The target is a cupin domain-containing protein, from a family known for its β-barrel fold, and the binder is a nanobody.

Target sequence: MSIETSRPVQQRTVETVSARAVTDEGAAQIQIREVFTGKDGAPTFAMRRFDVAPGGHTPFHVHAWEHEVYILDGEGELRLEDGVRPFKKGDALMVPAGVRHQFAGTQRGSLQFLCMIPVQENC

Starting nanobody: QVQLQESGGGLVQPGGSLRLSCAASGRTIRGSIASWFRQAPGKEREFVAVAYPRGGRTFYADSVQGRFTVSRDDAKNTVYLQMNSLKPEDTAVYYCAIPEDDDLSFGSQYWGQGTQVTVSA

Modelled complex:
């Protein structure tokens, strides 16, 4: 008897991954590309690329999982209940579960970042 | 239909203990993040605790760390919250939650109806 697993190496050029608008209440001018997720066989975390047009932002919300974020280009701010944390290209941020947060770009520039979140197991 | 049903709430004196349960149906919690939030009158819903699907990993809000313990029984499709050393500021409706879908994108979660916990001298 053999237990067979196929774990091919996967490679994508991010610009070929479909972008979709984030339409959740409180989001504005922001698109997501799901670069690798559980649907692709990623077992631990999903990698998403966000593109934020001038004036754009995520919802200001809270949930039970963390974000690990790397700023690819541009600048903006992380808005929290107790303050604002500016960020720029090359910064990394970790937002723990349960921290209310919003990522926002600037009014004049674009912002691009990677965001990793946990994957849930497929049953 | 995914449904979450909380139970175990009640009236308790400061320093007391309660154990909450959340029974899920329509979807297994195995492999899923499962969590507790609470909402006091006039306040926004706030995070309390999360139980990750693997390794017994848990995480707690600072306000409950060391007093509350979240656990899960995947075979019973149930999440628990043991609340010890209760304080009046723990008075709230307690909700359990699981993510609606796999991508966890922006906090879309199924919620239960809630169970009232009242800590009163």
């Amino acid at each position: 008897m053999s237990i067979e697993t196929s774990r091919p190496v996967q490679q994508r050029t991010v610009e070929t991954v479909s972008a979709r608008a984030v339409t959740d209440e409180g989001a504005a001018q922001i698109q997501i590309r799901e670069v690798f997720t559980g649907k692709d066989g990623a077992p631990t975390f999903a990698m998403r690329r966000f593109d934020v047009a001038p004036g754009g932002h995520t919802p200001f919300h809270v949930h039970a999982w963390e974000h690990e974020v790397y700023i690819l280009d541009g600048e903006g701010e992380l808005r929290l209940e107790d303050g604002v944390r500016p960020f720029k290209k090359g910064d990394a941020l970790m937002v723990p579960a349960g921290v209310r947060h919003q990522f926002a770009g600037t009014q004049r520039g674009s912002l691009q970042f990677l965001c990793m979140i946990p994957v849930q197991e497929n049953c | 239909q995914v449904q979450l049903q909380e139970s175990g709430g009640g009236l308790v004196q400061p320093g007391g203990s309660l154990r909450l349960s959340c029974a899920a149906s329509g979807r297994t919690i195995r492999g899923s993040i499962a969590s507790w939030f609470r909402q006091a009158p006039g306040k926004e819903r706030e995070f309390v605790a999360v139980a990750y699907p693997r390794g017994g990993r848990t995480f707690y809000a600072d306000s409950v760390q060391g007093r509350f313990t979240v656990s899960r029984d995947d075979a019973k499709n149930t999440v628990y919250l043991q609340m010890n050393s209760l304080k009046p500021e723990d008075t709230a409706v307690y909700y359990c939650a699981i993510p609606e879908d796999d991508d966890l994108s922006f906090g879309s979660q199924y919620w239960g109806q809630g169970t009232q916990v009242t800590v009163s001298a």

The site is mostly loops. Target H61 to E66 and P96 to R100 lie chiefly against the nanobody's framework and CDR2, while Q120 and E121, near the target's C-terminus, meet the CDRs. Numbering is sequential along each chain, with no antibody scheme applied. All structures and effects here are computed predictions and may not reflect real binding.

Each mutant is built on and compared with the current lead, initially the starting nanobody. Mutations are always in the binder.

D103W/Q109W is predicted to be highly detrimental to binding. In the lead's CDR3, D103 sits near the like-charged target E34, and Q109 rests against target W65. The mutant has no reliable modelled pose. Two tryptophans may be too bulky, but neither can be blamed individually.

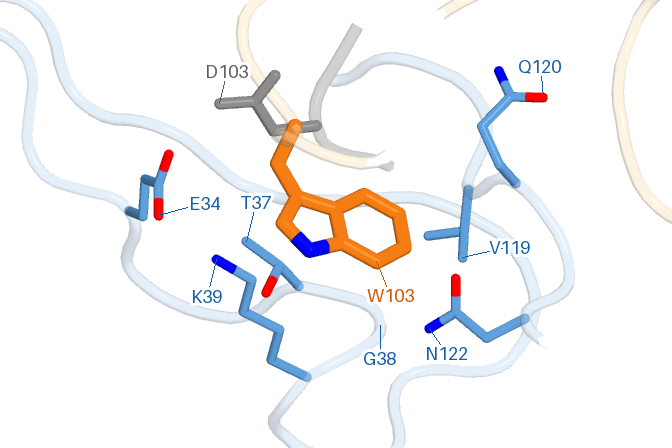
D103W near target E34, K39 and Q120, with the old side chain gray, the new one orange and target residues blue. In every panel, a dashed line is a polar contact in that particular model; the text counts only contacts that most of the models share.

When L104A is introduced, predicted binding holds steady. This CDR3 leucine lies against target W65, P118 and Q120 and makes a backbone hydrogen bond to W65, whereas alanine only grazes target R20. Binder S32 and D101 lose their hydrogen bonds to Q120, while binder R54 gains one to the target's P43 backbone. The leucine looks important but appears dispensable, and the lead stays as it is.

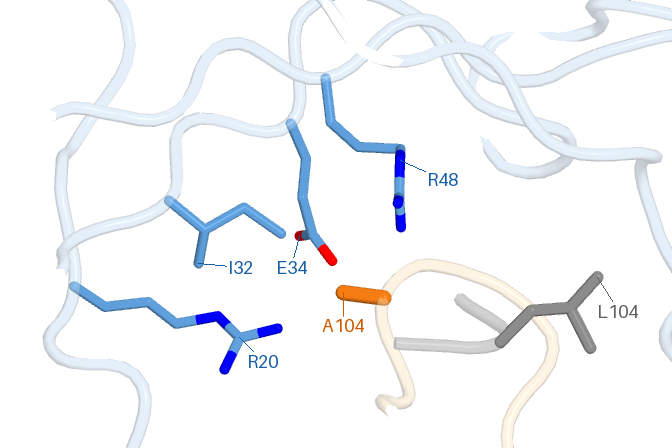
L104A near target R20, I32, E34 and R48, with the old binder overlaid on the new pose.

The binder with L104V/S105W is a comparable hit to the current lead in the prediction. Valine gives up the leucine's contacts and only brushes target E34 and R48. Next door, tryptophan replaces a scarcely engaged serine and settles against target R20, V22 and I32. The new packing may offset the losses, but brings no net gain.

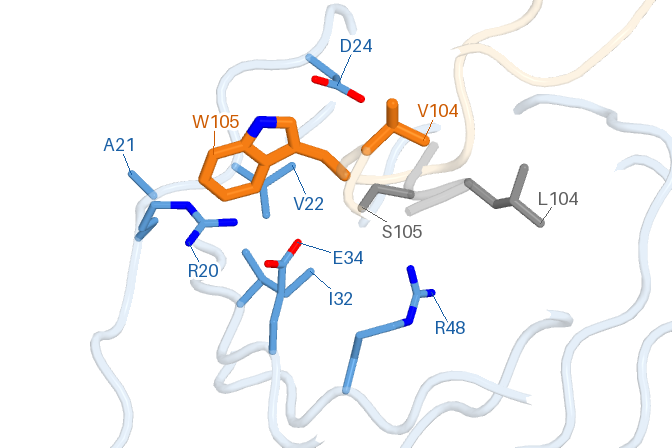
L104V/S105W with target R20, V22, I32, E34 and R48.

V50D/D101R is expected to reduce affinity sharply. In the lead, CDR2 V50 contacts target A64, and the backbone of CDR3 D101 hydrogen-bonds to target Q120. No dependable pose emerges for the mutant. Putting a carboxylate against an alanine methyl could be costly, though the charge reversal at 101 may also contribute.

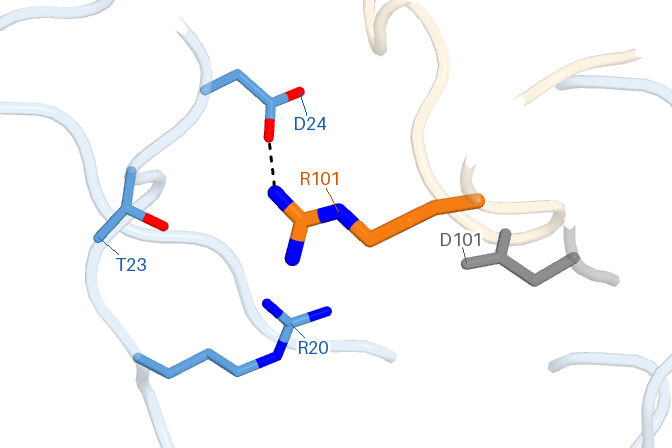
D101R with target R20, T23 and D24.

Introducing S105P/F106L leaves the modelled affinity about the same. Proline, like serine, makes only glancing contact with target R48 and I117. Leucine keeps the phenylalanine's packing on target V22 and D24 and adds a backbone hydrogen bond to target H61, although binder F59 comes away from target P96 and A97. An aromatic ring seems optional at 106.

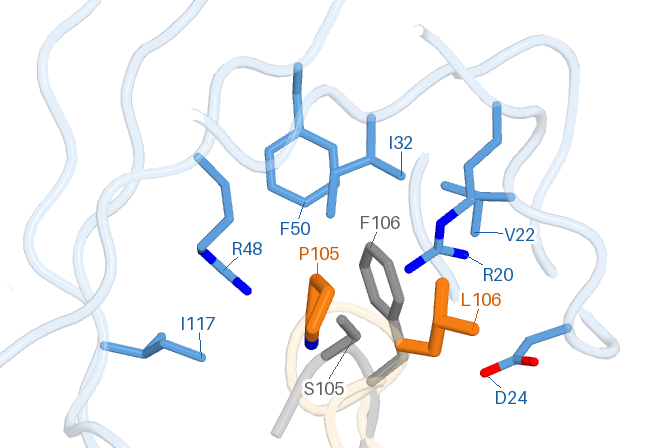
S105P/F106L with target V22, D24, R48 and I117.

L104N makes for an essentially unchanged binder in the prediction. Asparagine loses the leucine's hold on target W65, P118 and Q120, just skimming D24 and W65. Binder S32 and D101 again lose their hydrogen bonds to Q120, while binder I33 now leans on it. Position 104 apparently tolerates a polar side chain too.

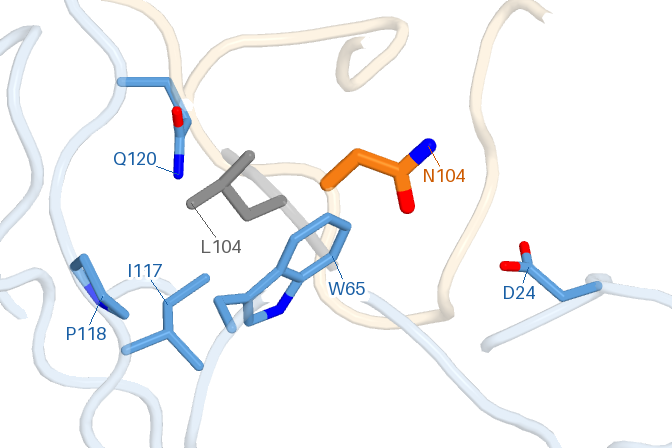
L104N with target D24, W65, P118 and Q120.

For predicted binding, G31W is neutral. This CDR1 glycine makes a backbone-to-backbone hydrogen bond with target E121, which tryptophan trades for packing along E121, N122 and C123. Binder Y52 gains contact with target P118, but binder F59 leaves P96 and A97, and S32 loses its bond to Q120. The gains and losses plausibly cancel.

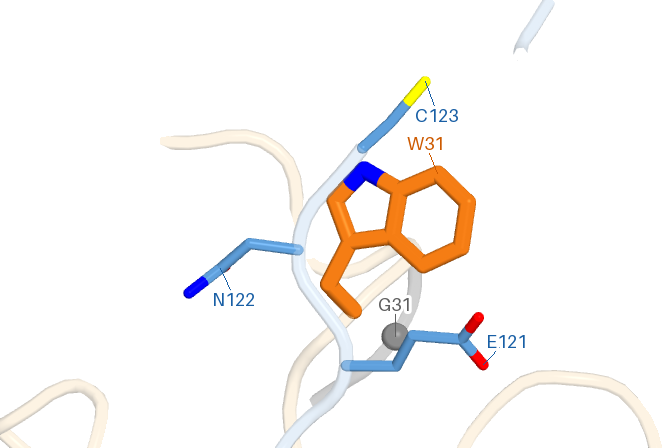
G31W beside target E121, N122 and C123.

With V50Y in the current lead, predicted binding declines. Valine fits against target A64, whereas the tyrosine mutant cannot be placed with confidence. Since binder F37 and F47 also crowd around A64, there may be little room for another ring. Together with the earlier mutant containing V50D, this suggests that 50 suits a compact, nonpolar residue.

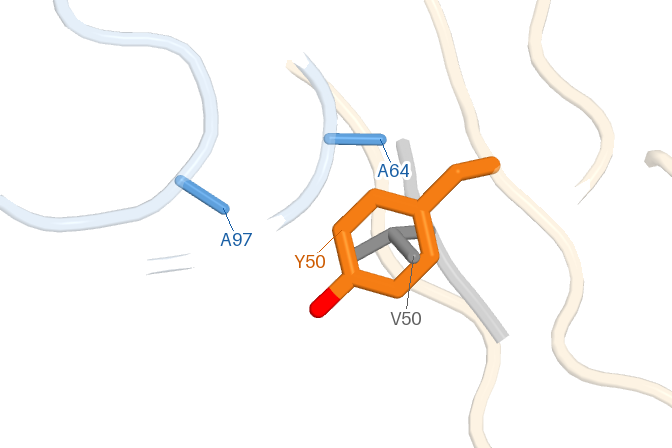
V50Y with target A64 and A97.

The S105N binder is predicted to be a stronger hit than the current lead. Serine hardly reaches target E34, R48 and I117, but asparagine hydrogen-bonds to E34 and R48, with a backbone bond to R48 as well. An amide both donates and accepts hydrogen bonds, which suits neighbouring acidic and basic partners. That probably explains a gain not seen in the mutants with tryptophan or proline here. S105N is carried forward.

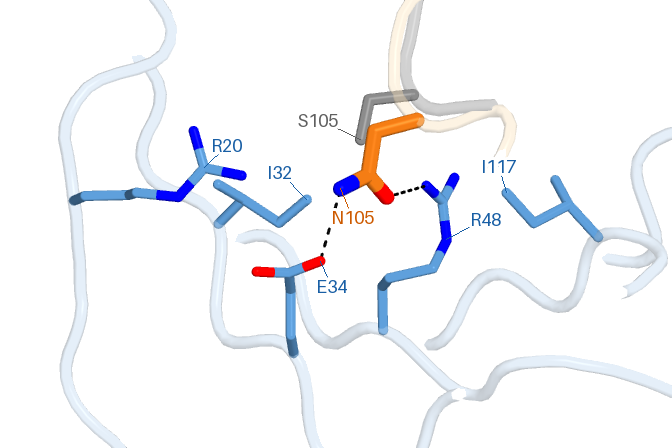
S105N with target E34, R48 and I117.

In the modelled complex, S32R is an affinity-enhancing change. The CDR1 serine's hydrogen bond to target Q120 gives way to arginine packing against the same residue. Meanwhile binder P99 and D101 lose their Q120 contacts, and L104 loses its backbone bond to target W65. The long side chain may cover Q120 better, but the contacts alone don't account for the gain. The lead now carries S32R/S105N.

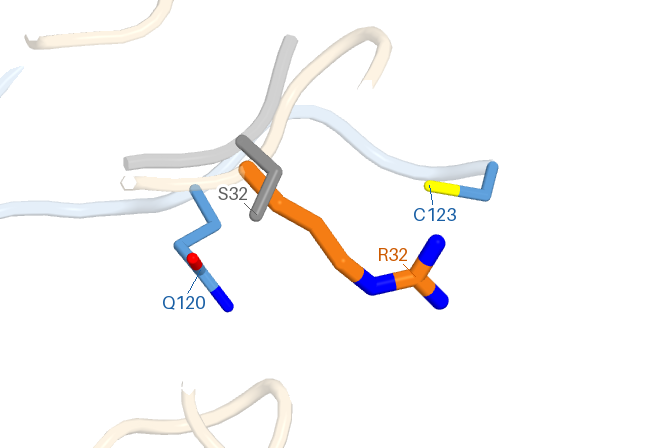
S32R beside target Q120 and C123.

Introducing I33V/D103Y lowers the expected affinity. In CDR1, valine preserves the isoleucine's packing on target W65 and its backbone bond to Q120. In this lead, D103 forms a salt bridge with target K39 despite having E34 nearby, and tyrosine merely rests against the lysine. Losing that charge pair is a plausible cause, though the smaller residue at 33 could matter too.

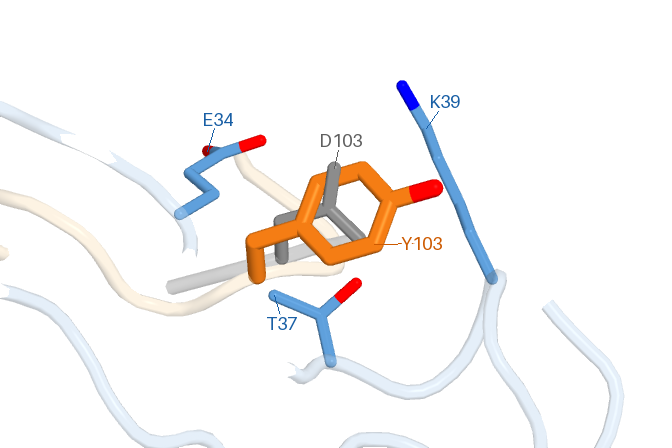
D103Y with target E34, T37 and K39.

I33G/D102E makes for a much worse predicted binder. Glycine keeps the backbone bond to target Q120 but has no side chain to lay on W65. At CDR3 position 102, glutamate still bonds to Q120 through its backbone and adds a hydrogen bond to target N122. Despite some new contacts elsewhere, binder Y52 loses its hydrogen bond to target E66, and N105 its bond to target E34. Uncovering W65 and loosening CDR1 could be responsible, but the two mutations are not separated.

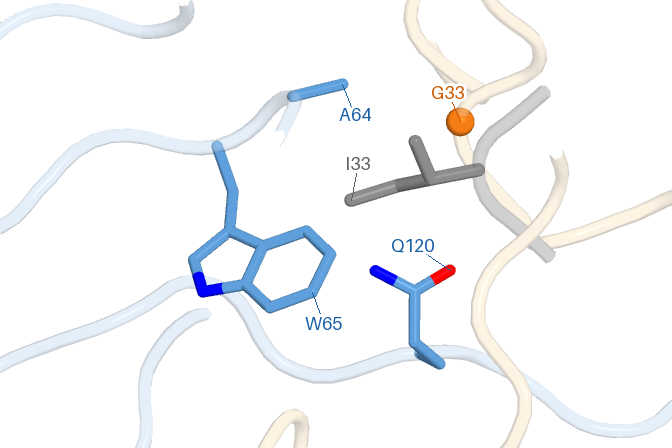
I33G with target A64, W65 and Q120.

I33N/G107F is strongly detrimental to predicted binding. It puts a polar amide where isoleucine meets the ring of target W65. It also puts a large ring in place of CDR3 G107, which lies just within reach of target D24, H61, V62, H63 and W65. The mutant yields no trustworthy pose, so a polarity mismatch and crowding both remain possible.

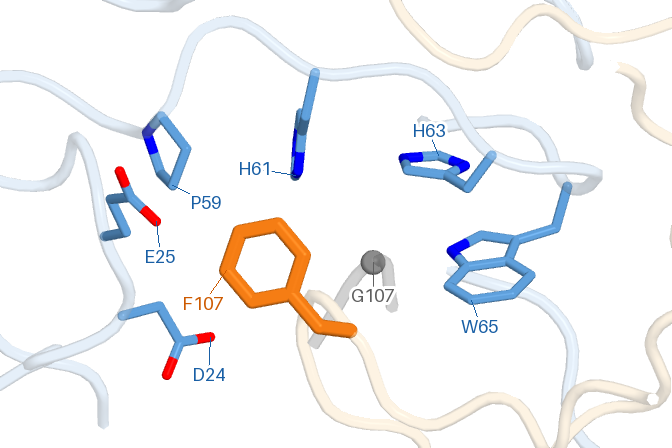
G107F with target D24, H61, H63 and W65.

When G107A/Q109H goes into the current lead, predicted binding improves. Alanine turns the glycine's marginal contacts into packing on target H61 and H63. Histidine keeps the glutamine's contact with W65 and extends it to H63. Binder F37 lets go of H63, while Y52 now packs against target E66. A methyl and a modest ring seem to fill out this aromatic surface, though the credit belongs to the pair. Both are carried forward.

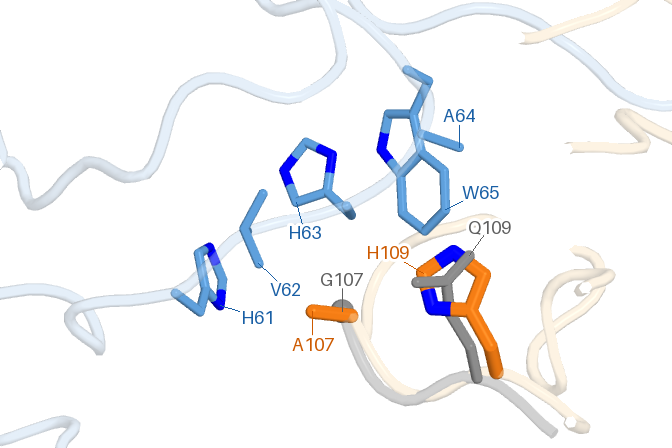
G107A/Q109H against target H61, H63 and W65.

The binder with G31R comes out as a weaker predicted hit than the current lead. Arginine packs against target E121 and forms a salt bridge with it, but the glycine's backbone bond disappears. Binder Y52 gains target P118, and F59 loses P96 and A97. G31W shows similar shifts at no cost on the starting design, so they don't fully explain the decline. With binder R54 already paired to E121 and R32 next door, another positive charge may be one too many. Glycine stays.

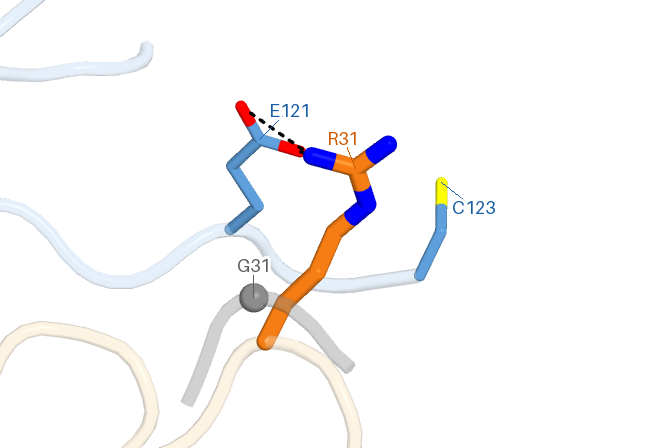
G31R beside target E121 and C123.

The best design overall is S32R/S105N/G107A/Q109H, which has a confidently modelled interface and is predicted to bind far better than the starting nanobody.

Final sequence: QVQLQESGGGLVQPGGSLRLSCAASGRTIRGRIASWFRQAPGKEREFVAVAYPRGGRTFYADSVQGRFTVSRDDAKNTVYLQMNSLKPEDTAVYYCAIPEDDDLNFASHYWGQGTQVTVSA

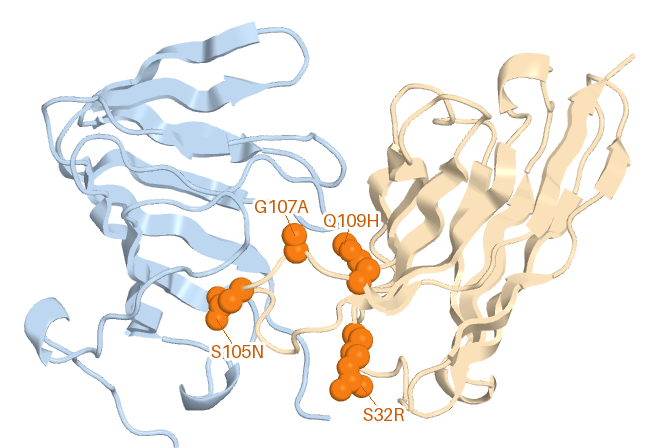
The final complex, with the target pale blue, the binder pale orange and side chains that differ from the start as orange spheres.

For this target, the predictions favor close, modestly sized packing around its H61 to W65 loop. That means binder I33 and P99 on W65, a compact hydrophobic V50 alongside F37 and F47 on A64, and the A107/H109 pair covering H61, H63 and W65. Binder F47 and F59 extend the packing over target P96 to G98.

Around that core, they favor well-matched polar partners, especially an amide at binder 105 for target E34 and R48. The best model also pairs binder D103 with target K39, E44 with R100, R54 with E121 and Y52 with E66, although these are not tested individually. At the target's tail, arginine is preferred over serine at binder 32, and the backbones of binder 31, 33 and 102 hydrogen-bond to E121 or Q120. Binder 104 is forgiving, and 106 appears to accept leucine.

The predictions argue against tyrosine at 50 and arginine at 31. On the weaker evidence of double mutants, they also discourage a charge at 50, a smaller or polar residue at 33, and large aromatics at 103, 107 or 109.